# Side-chain replacements in a minibinder against Cas2

The target was the CRISPR-associated endoribonuclease Cas2 from Actinomycetes.

Target sequence: MWCVVMFDLPVETKMERRAATQFRDLLLDQGFMMVQFSVYARYTPTLGGNRSSIEFIKKNIPAKGKVRILNLSDHQWTQSFHSYDSQIGNPNDGPTAPGALTLF

Starting binder sequence: SSRELFEAGATALVRLALRKMDEVESEDVQVGIVIIALQVALKFQREFIRRGIDTPEAAQRLLAESERRMREAFDELLRAAAQ

A model of the two together, with the target as the first chain:
Amino acid sequence: MWCVVMFDLPVETKMERRAATQFRDLLLDQGFMMVQFSVYARYTPTLGGNRSSIEFIKKNIPAKGKVRILNLSDHQWTQSFHSYDSQIGNPNDGPTAPGALTLF
Amino acid sequence: SSRELFEAGATALVRLALRKMDEVESEDVQVGIVIIALQVALKFQREFIRRGIDTPEAAQRLLAESERRMREAFDELLRAAAQ
Repeated sequence: MWCVVMFDLPVETKMERRAATQFRDLLLDQGFMMVQFSVYARYTPTLGGNRSSIEFIKKNIPAKGKVRILNLSDHQWTQSFHSYDSQIGNPNDGPTAPGALTLF
Repeated sequence: SSRELFEAGATALVRLALRKMDEVESEDVQVGIVIIALQVALKFQREFIRRGIDTPEAAQRLLAESERRMREAFDELLRAAAQ
């Protein structure tokens, strides 16, 4: 079971950029890993294994921030990356670990 | 820079998915939106690299393609969910 956090945070002011950095650091401290820009995920063997982390994240969303938290099954996670490129339809070609979507 | 162009495009794709999720109440449909967004984001990254994108004009063309594909996939998802 994958817990996925997607967000759009204001970053126009110095204070907003600091709050956005603190939110990303909070996700890392809670065991989430970056999947791509503004998308973080954490694996847990059960649906309930993330409840305390999710509650903590919800209490710390920056002002005017938009955050979505969703749970994907292992199958749904694999679908996100599996067949998108028909020439590379091997599951090992998609991101199996956070950070695989960074350009360099 | 090329990195800045990529990050701007990736941000735009995430924003499109977040707005679409605001339009639906079903968690199953919202999960479908996330799956589509990740698929499109992966293709965007791979094409960004494959084409050697390093100008705003090329980045905008790829982003427009990716947004169109994402919207088409969202429309298909919503039609299937309405049946």

All structures and effects on binding were computed rather than measured, so they are best read as plausible estimates.

## Step 1: Val14Ile and Met21Tyr

With Val14Ile and Met21Tyr, the binder's predicted affinity fell. Position 14 moved from target Ser38 to Val39. Tyr21 still lay against target Arg68 but lacked methionine's backbone hydrogen bond to it and its contact with target Met6. Either replacement could have been responsible, and the starting sequence remained the working design.

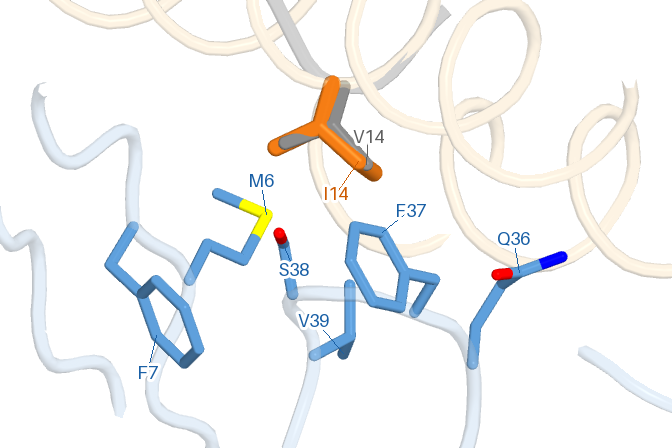
Val14Ile near target Met6, Ser38 and Val39, with the old side chain gray, the new one orange and target residues blue. The close-ups each come from a single predicted structure, whose polar contacts are dashed; the description keeps to bonds found in a majority of the models.

## Step 2: Glu7Gln and Ala41Met

Against the working design, the Glu7Gln and Ala41Met variant won on predicted affinity. Position 7 rested on target Phe37 either way. On helix 2, Ala41 had only grazed target Gln36, whereas methionine reached both Gln36 and Val39, plausibly filling spare room over the target's strands. Both replacements were carried forward.

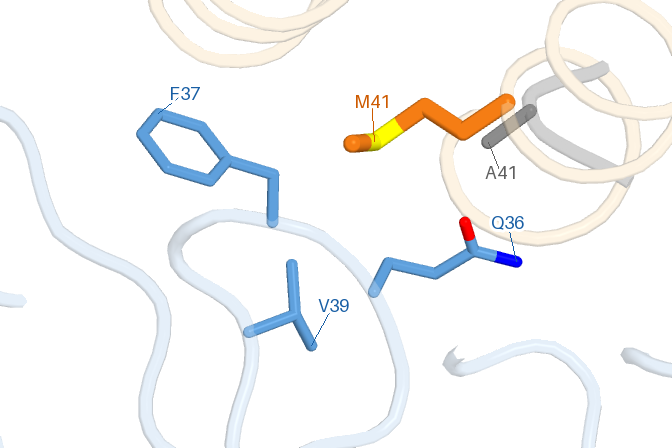
Ala41Met beside target Gln36, Phe37 and Val39.

## Step 3: Met41Gln

Modelled binding by the Met41Gln variant resembled that of the working design. Glutamine stayed against target Gln36 but let go of Val39, suggesting that this second contact was dispensable. Met41 was retained.

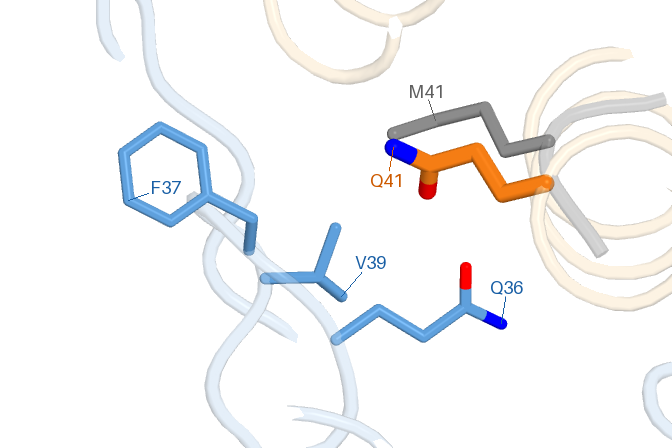
Met41Gln with target Gln36, Phe37 and Val39.

## Step 4: Met21Phe and Leu38Ser

Together, Met21Phe and Leu38Ser were predicted to disfavor complex formation strongly. Phe21 added contact with target Leu70 but lost the backbone hydrogen bond to Arg68. Leu38 had spanned target Val39, Ser80 and Phe81, while the small, polar serine reached only Phe81, probably leaving a gap. Neither was kept.

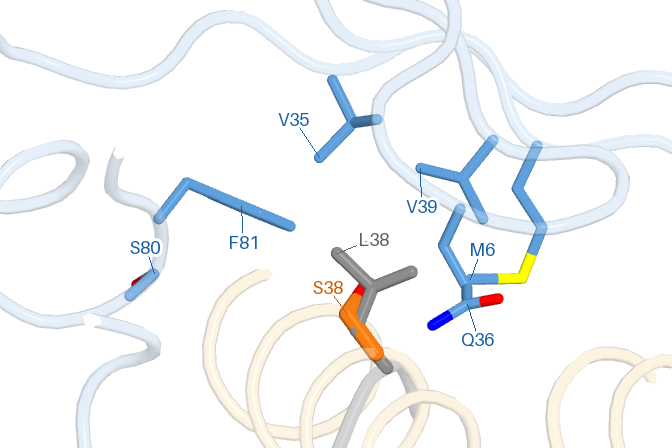
Leu38Ser among target Val39, Ser80 and Phe81.

## Step 5: Leu18Ile and Met21Leu

For Leu18Ile with Met21Leu, predicted binding went down. Ile18, branched closer to the backbone, gave up target Met6 and Asp8 and picked up Lys66. Leu21 reached target Leu70 but lacked the backbone hydrogen bond to Arg68. Both replacements preserved hydrophobicity, so shape seemed to matter along this part of helix 1. The pair was dropped.

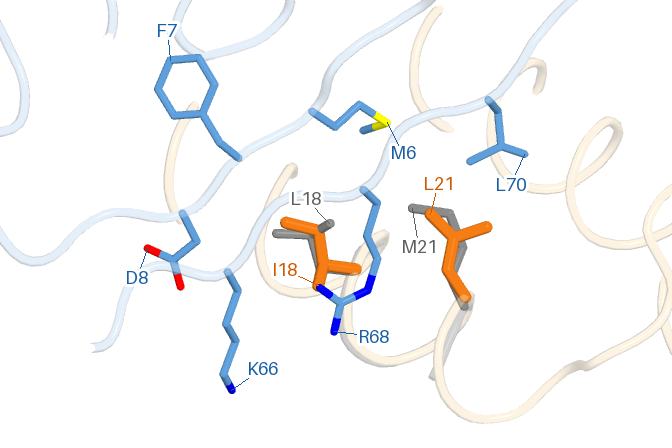
Leu18Ile and Met21Leu facing target Met6, Phe7, Asp8, Lys66, Arg68 and Leu70.

## Step 6: Met21Asp

With Met21Asp, computed affinity fell sharply. Methionine had lain along target Arg68, but the variant could not be placed reliably, so its contacts were unknown. A short carboxylate was apparently no substitute for a long nonpolar chain, even beside an arginine. Met21 stayed.

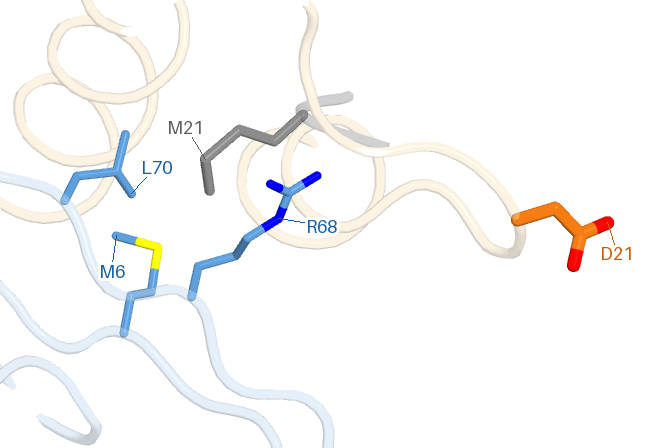
Met21Asp laid onto the earlier design's pose, near target Met6, Arg68 and Leu70.

## Step 7: Phe6Met

The Phe6Met variant tied with the working design on predicted affinity. Both side chains leaned on Phe104, the last residue of the target chain, so an aromatic ring seemed unnecessary for that contact. The binder kept Phe6.

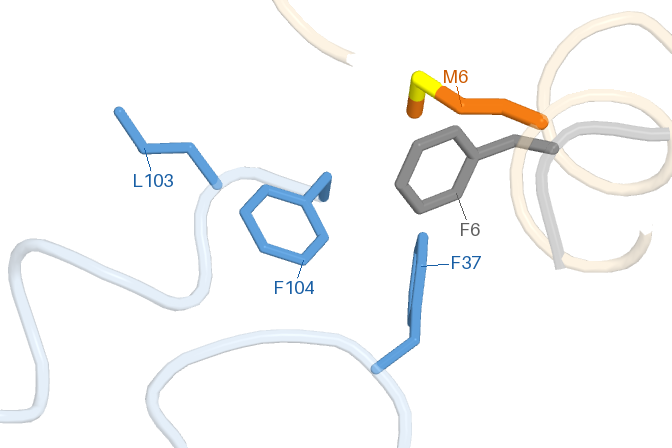
Phe6Met near target Phe37, Leu103 and Phe104.

## Step 8: Arg3Thr and Phe6Leu

Predicted binding with Arg3Thr and Phe6Leu was much like that of the working design. Leu6 preserved the contact with target Phe104, while Thr3 lost arginine's hydrogen bond to that residue's backbone. Binder Ala10 also left target Phe37. These losses appeared tolerable, but neither replacement was adopted.

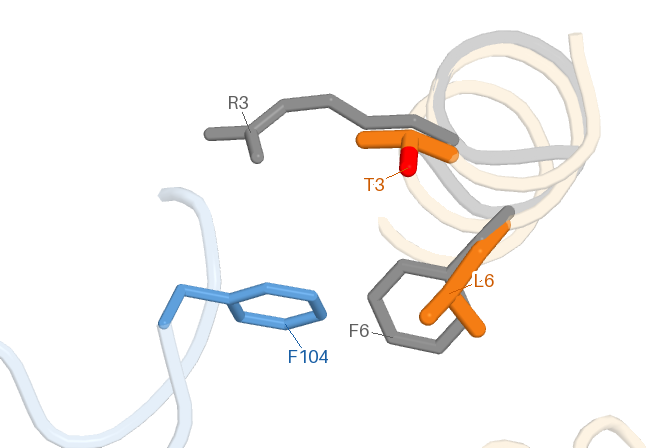
Phe6Leu and Arg3Thr by target Phe104, with the old binder laid onto the new pose.

## Step 9: Leu18Glu

Leu18Glu was predicted to disfavor complex formation heavily. Leucine had nestled among target Met6, Phe7, Asp8 and Arg68, and the variant had no dependable bound arrangement. Burying a negative charge there, close to Asp8, would presumably be costly. Leu18 remained.

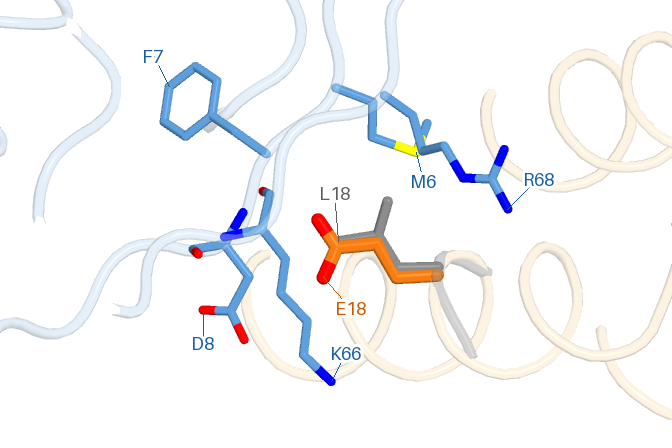
Leu18Glu superimposed on the earlier design's pose, among target Met6, Phe7, Asp8, Lys66 and Arg68.

## Step 10: Gln7Ile

As for Gln7Ile, expected binding stayed put. Isoleucine met target Phe37 just as glutamine had, and a more hydrophobic partner for this loop residue brought no evident benefit. Gln7 was retained.

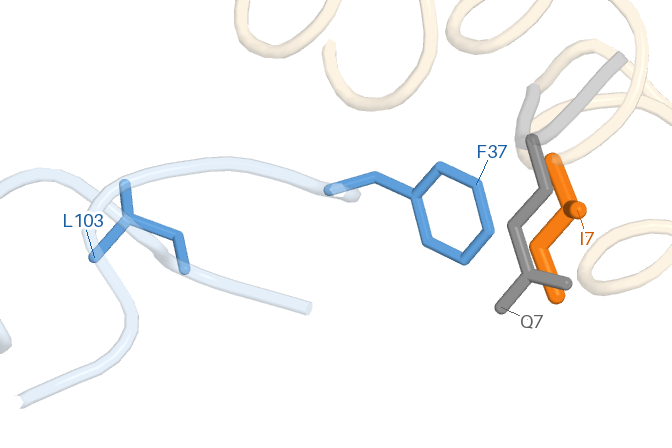
Gln7Ile next to target Phe37 and Leu103.

## Step 11: Leu38Phe

With Leu38Phe, predicted affinity dropped steeply. The ring kept target Val39 and Ser80, lost Phe81, and reached Val4, Met6 and Trp77. The added contacts did not explain the result, though the rigid ring may have been too bulky for a site that accommodated leucine. Leu38 stayed.

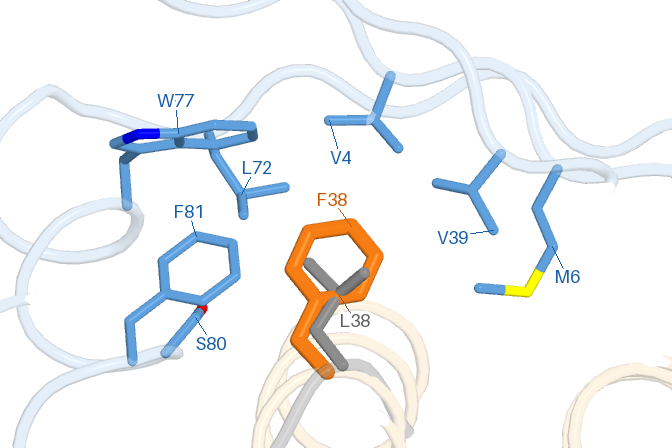
Leu38Phe surrounded by target Val4, Met6, Val39, Trp77, Ser80 and Phe81.

## Step 12: Ile35Phe

Against the working design, Ile35Phe lost by a wide margin on modelled affinity. Isoleucine had rested on Gln76 and Gln79 of a target helix, whereas phenylalanine met Leu72, Trp77 and Ser80, and the binder shifted. Binder Val31 left target Gln76, binder Leu38 left target Ser80, and binder Gln39 lost its hydrogen bond to the target Gln79 backbone. The ring probably pushed helix 2 out of position, and it was not kept.

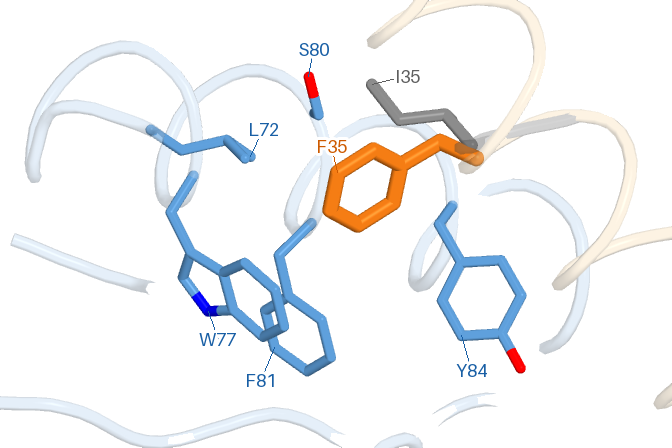
Ile35Phe near target Leu72, Trp77 and Ser80, with the old binder laid onto the new pose.

## Step 13: Glu67Gln

Predicted binding by the Glu67Gln variant surpassed that of the working design. Neither residue at this helix 3 position made lasting contact with the target. Elsewhere, binder Arg3 settled against target Phe104, and binder Asp22 gained a salt bridge to target Lys66. Any benefit of removing the charge was presumably indirect, and the contacts did not show how it arose. Gln67 joined the working design.

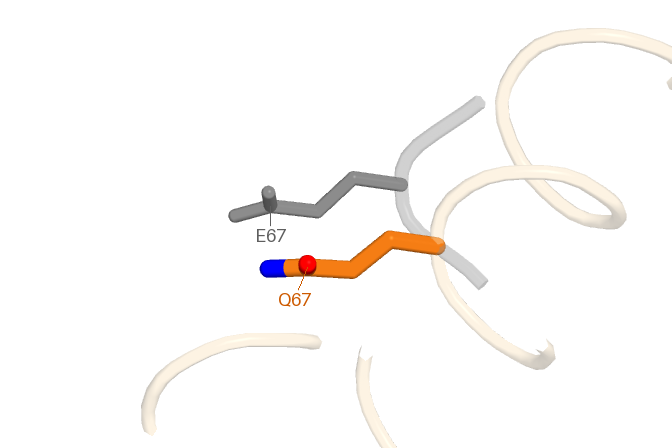
Glu67Gln, with no target residue close enough to be drawn.

## Step 14: Val31Leu and Phe48Ser

Val31Leu with Phe48Ser was expected to disfavor complex formation greatly. Position 31 traded target Leu72 and Gln76 for Leu70, and Ser48 lost phenylalanine's glancing contact with target Leu103. Leucine may have fitted poorly, or losing the ring may have unsettled the binder itself. The two effects could not be separated, and both replacements were discarded.

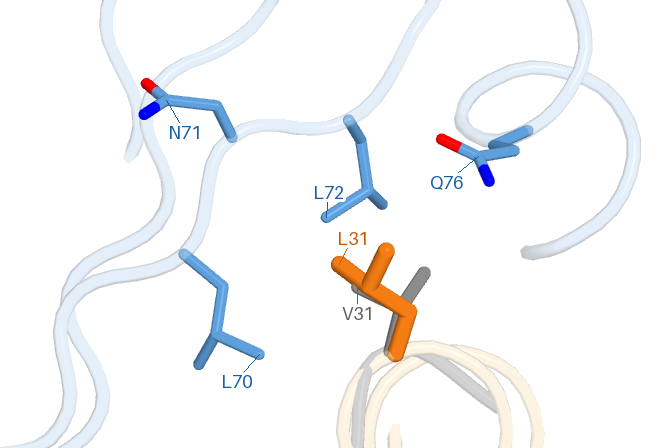
Val31Leu alongside target Leu70, Asn71, Leu72 and Gln76.

## Step 15: Gln30Phe

For Gln30Phe, computed binding went down a long way. Glutamine had made a hydrogen bond to target Arg68, which the phenyl ring could not supply, and the ring merely brushed target Leu70. A useful polar contact had apparently been exchanged for very little packing. Gln30 remained.

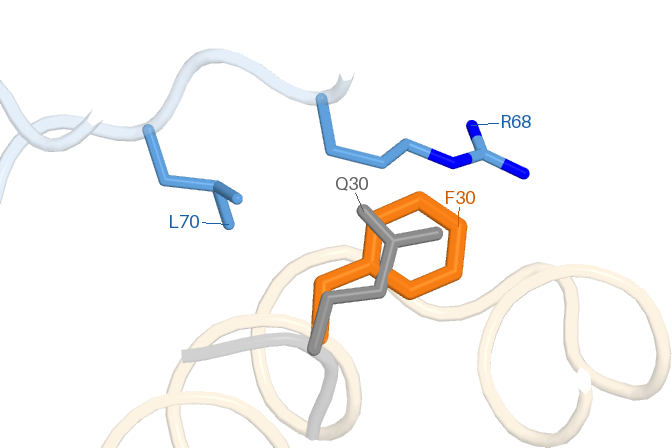
Gln30Phe beside target Arg68 and Leu70.

## Step 16: Met21Gln

With Met21Gln, predicted affinity fell far below that of the working design. Glutamine still touched target Arg68, but the backbone hydrogen bond disappeared, and target Met6 now met binder Val34 instead of Val14. Glutamine is about as long as methionine, so reach alone seemed insufficient here. Met21 was kept.

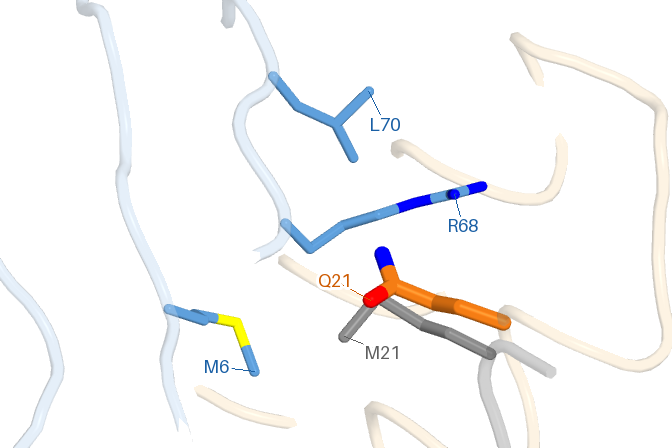
Met21Gln with target Met6, Arg68 and Leu70.

## Step 17: Leu42Asn

The Leu42Asn variant beat the working design on predicted affinity. Leucine had lain against target Phe81 and Tyr84, whereas asparagine formed a hydrogen bond to target Gln36, which binder Leu38 now touched as well. A well-placed amide seemed to suit this spot better than hydrophobic contact with the two rings. Asn42 was carried forward.

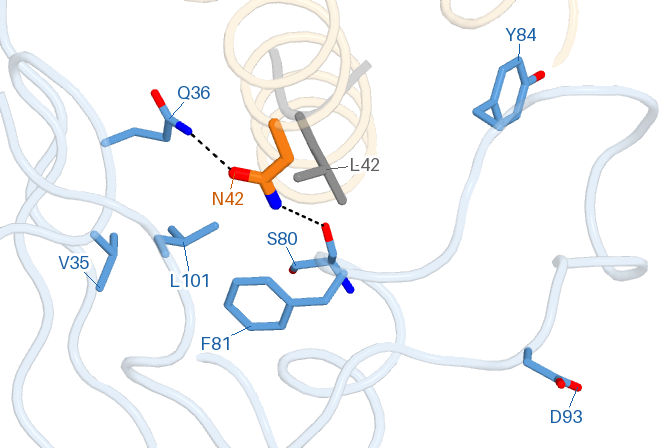
Leu42Asn among target Gln36, Phe81 and Tyr84.

## Step 18: Met41His

Met41His likely disfavored complex formation, according to the prediction. Histidine stayed against target Gln36 and added a hydrogen bond to it, but lost Val39, while binder Asn42 lost its own bond to Gln36. Since glutamine had given up target Val39 without evident cost, disruption around Gln36 was the more plausible cause. Met41 stayed.

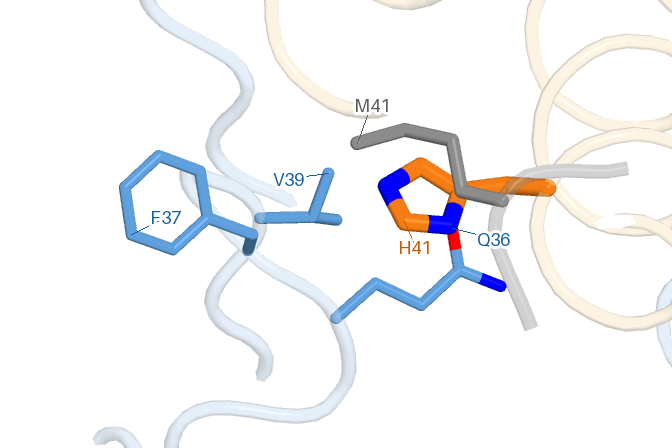
Met41His facing target Gln36, Phe37 and Val39.

## Step 19: Gln7Glu

As for Gln7Glu, predicted binding held steady. Restoring the starting glutamate preserved the contact with target Phe37, which suggested that Ala41Met had supplied most of the gain in step 2. Gln7 was retained.

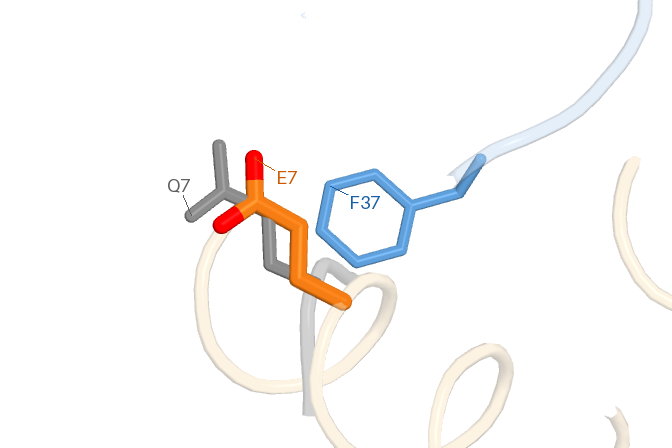
Gln7Glu next to target Phe37.

## The final design

The best design overall came from step 17 and carried Glu7Gln, Ala41Met, Leu42Asn and Glu67Gln. Its interface was modelled with confidence, and its predicted binding was far better than that of the start.

Final binder sequence: SSRELFQAGATALVRLALRKMDEVESEDVQVGIVIIALQVMNKFQREFIRRGIDTPEAAQRLLAESQRRMREAFDELLRAAAQ

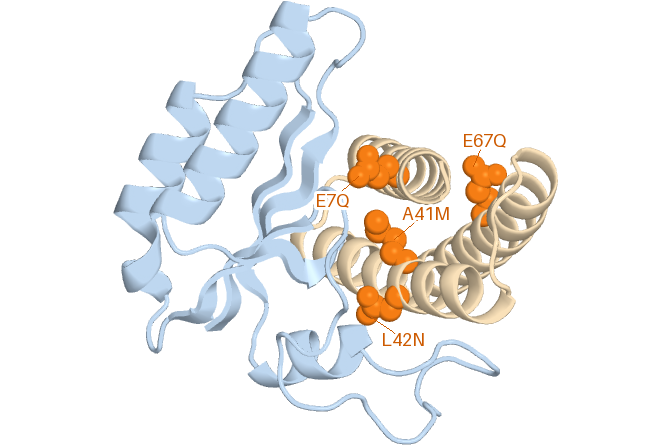
The whole final complex, with the target pale blue, the binder pale orange and the side chains that differ from the start as orange spheres.

## What this target wants from a binder

On binder helix 1, the predictions favored leucine at 18, against target Met6, Phe7, Asp8 and Arg68, and methionine at 21, along Arg68. An acidic residue at either position was very costly, as was glutamine at 21. Every other variant lacking Met21 also fared worse, though each carried a second replacement. Salt bridges flanked this patch, from binder Arg15 to target Asp8 and from binder Asp22 to target Lys66 and Arg68, but were not tested directly.

On helix 2, the predictions favored medium-sized aliphatic side chains, Ile35 and Leu38, between two hydrogen-bonding amides: Gln30 for target Arg68 and Asn42 for target Gln36. Phenylalanine at 30, 35 or 38 was heavily penalized. Position 41 did best with a long, flexible side chain reaching target Gln36, either methionine or glutamine, and less well with histidine.

Binder positions 3, 6 and 7 tolerated the replacements tried. Away from the interface, the predictions preferred glutamine to glutamate at 67, for reasons the contacts left open.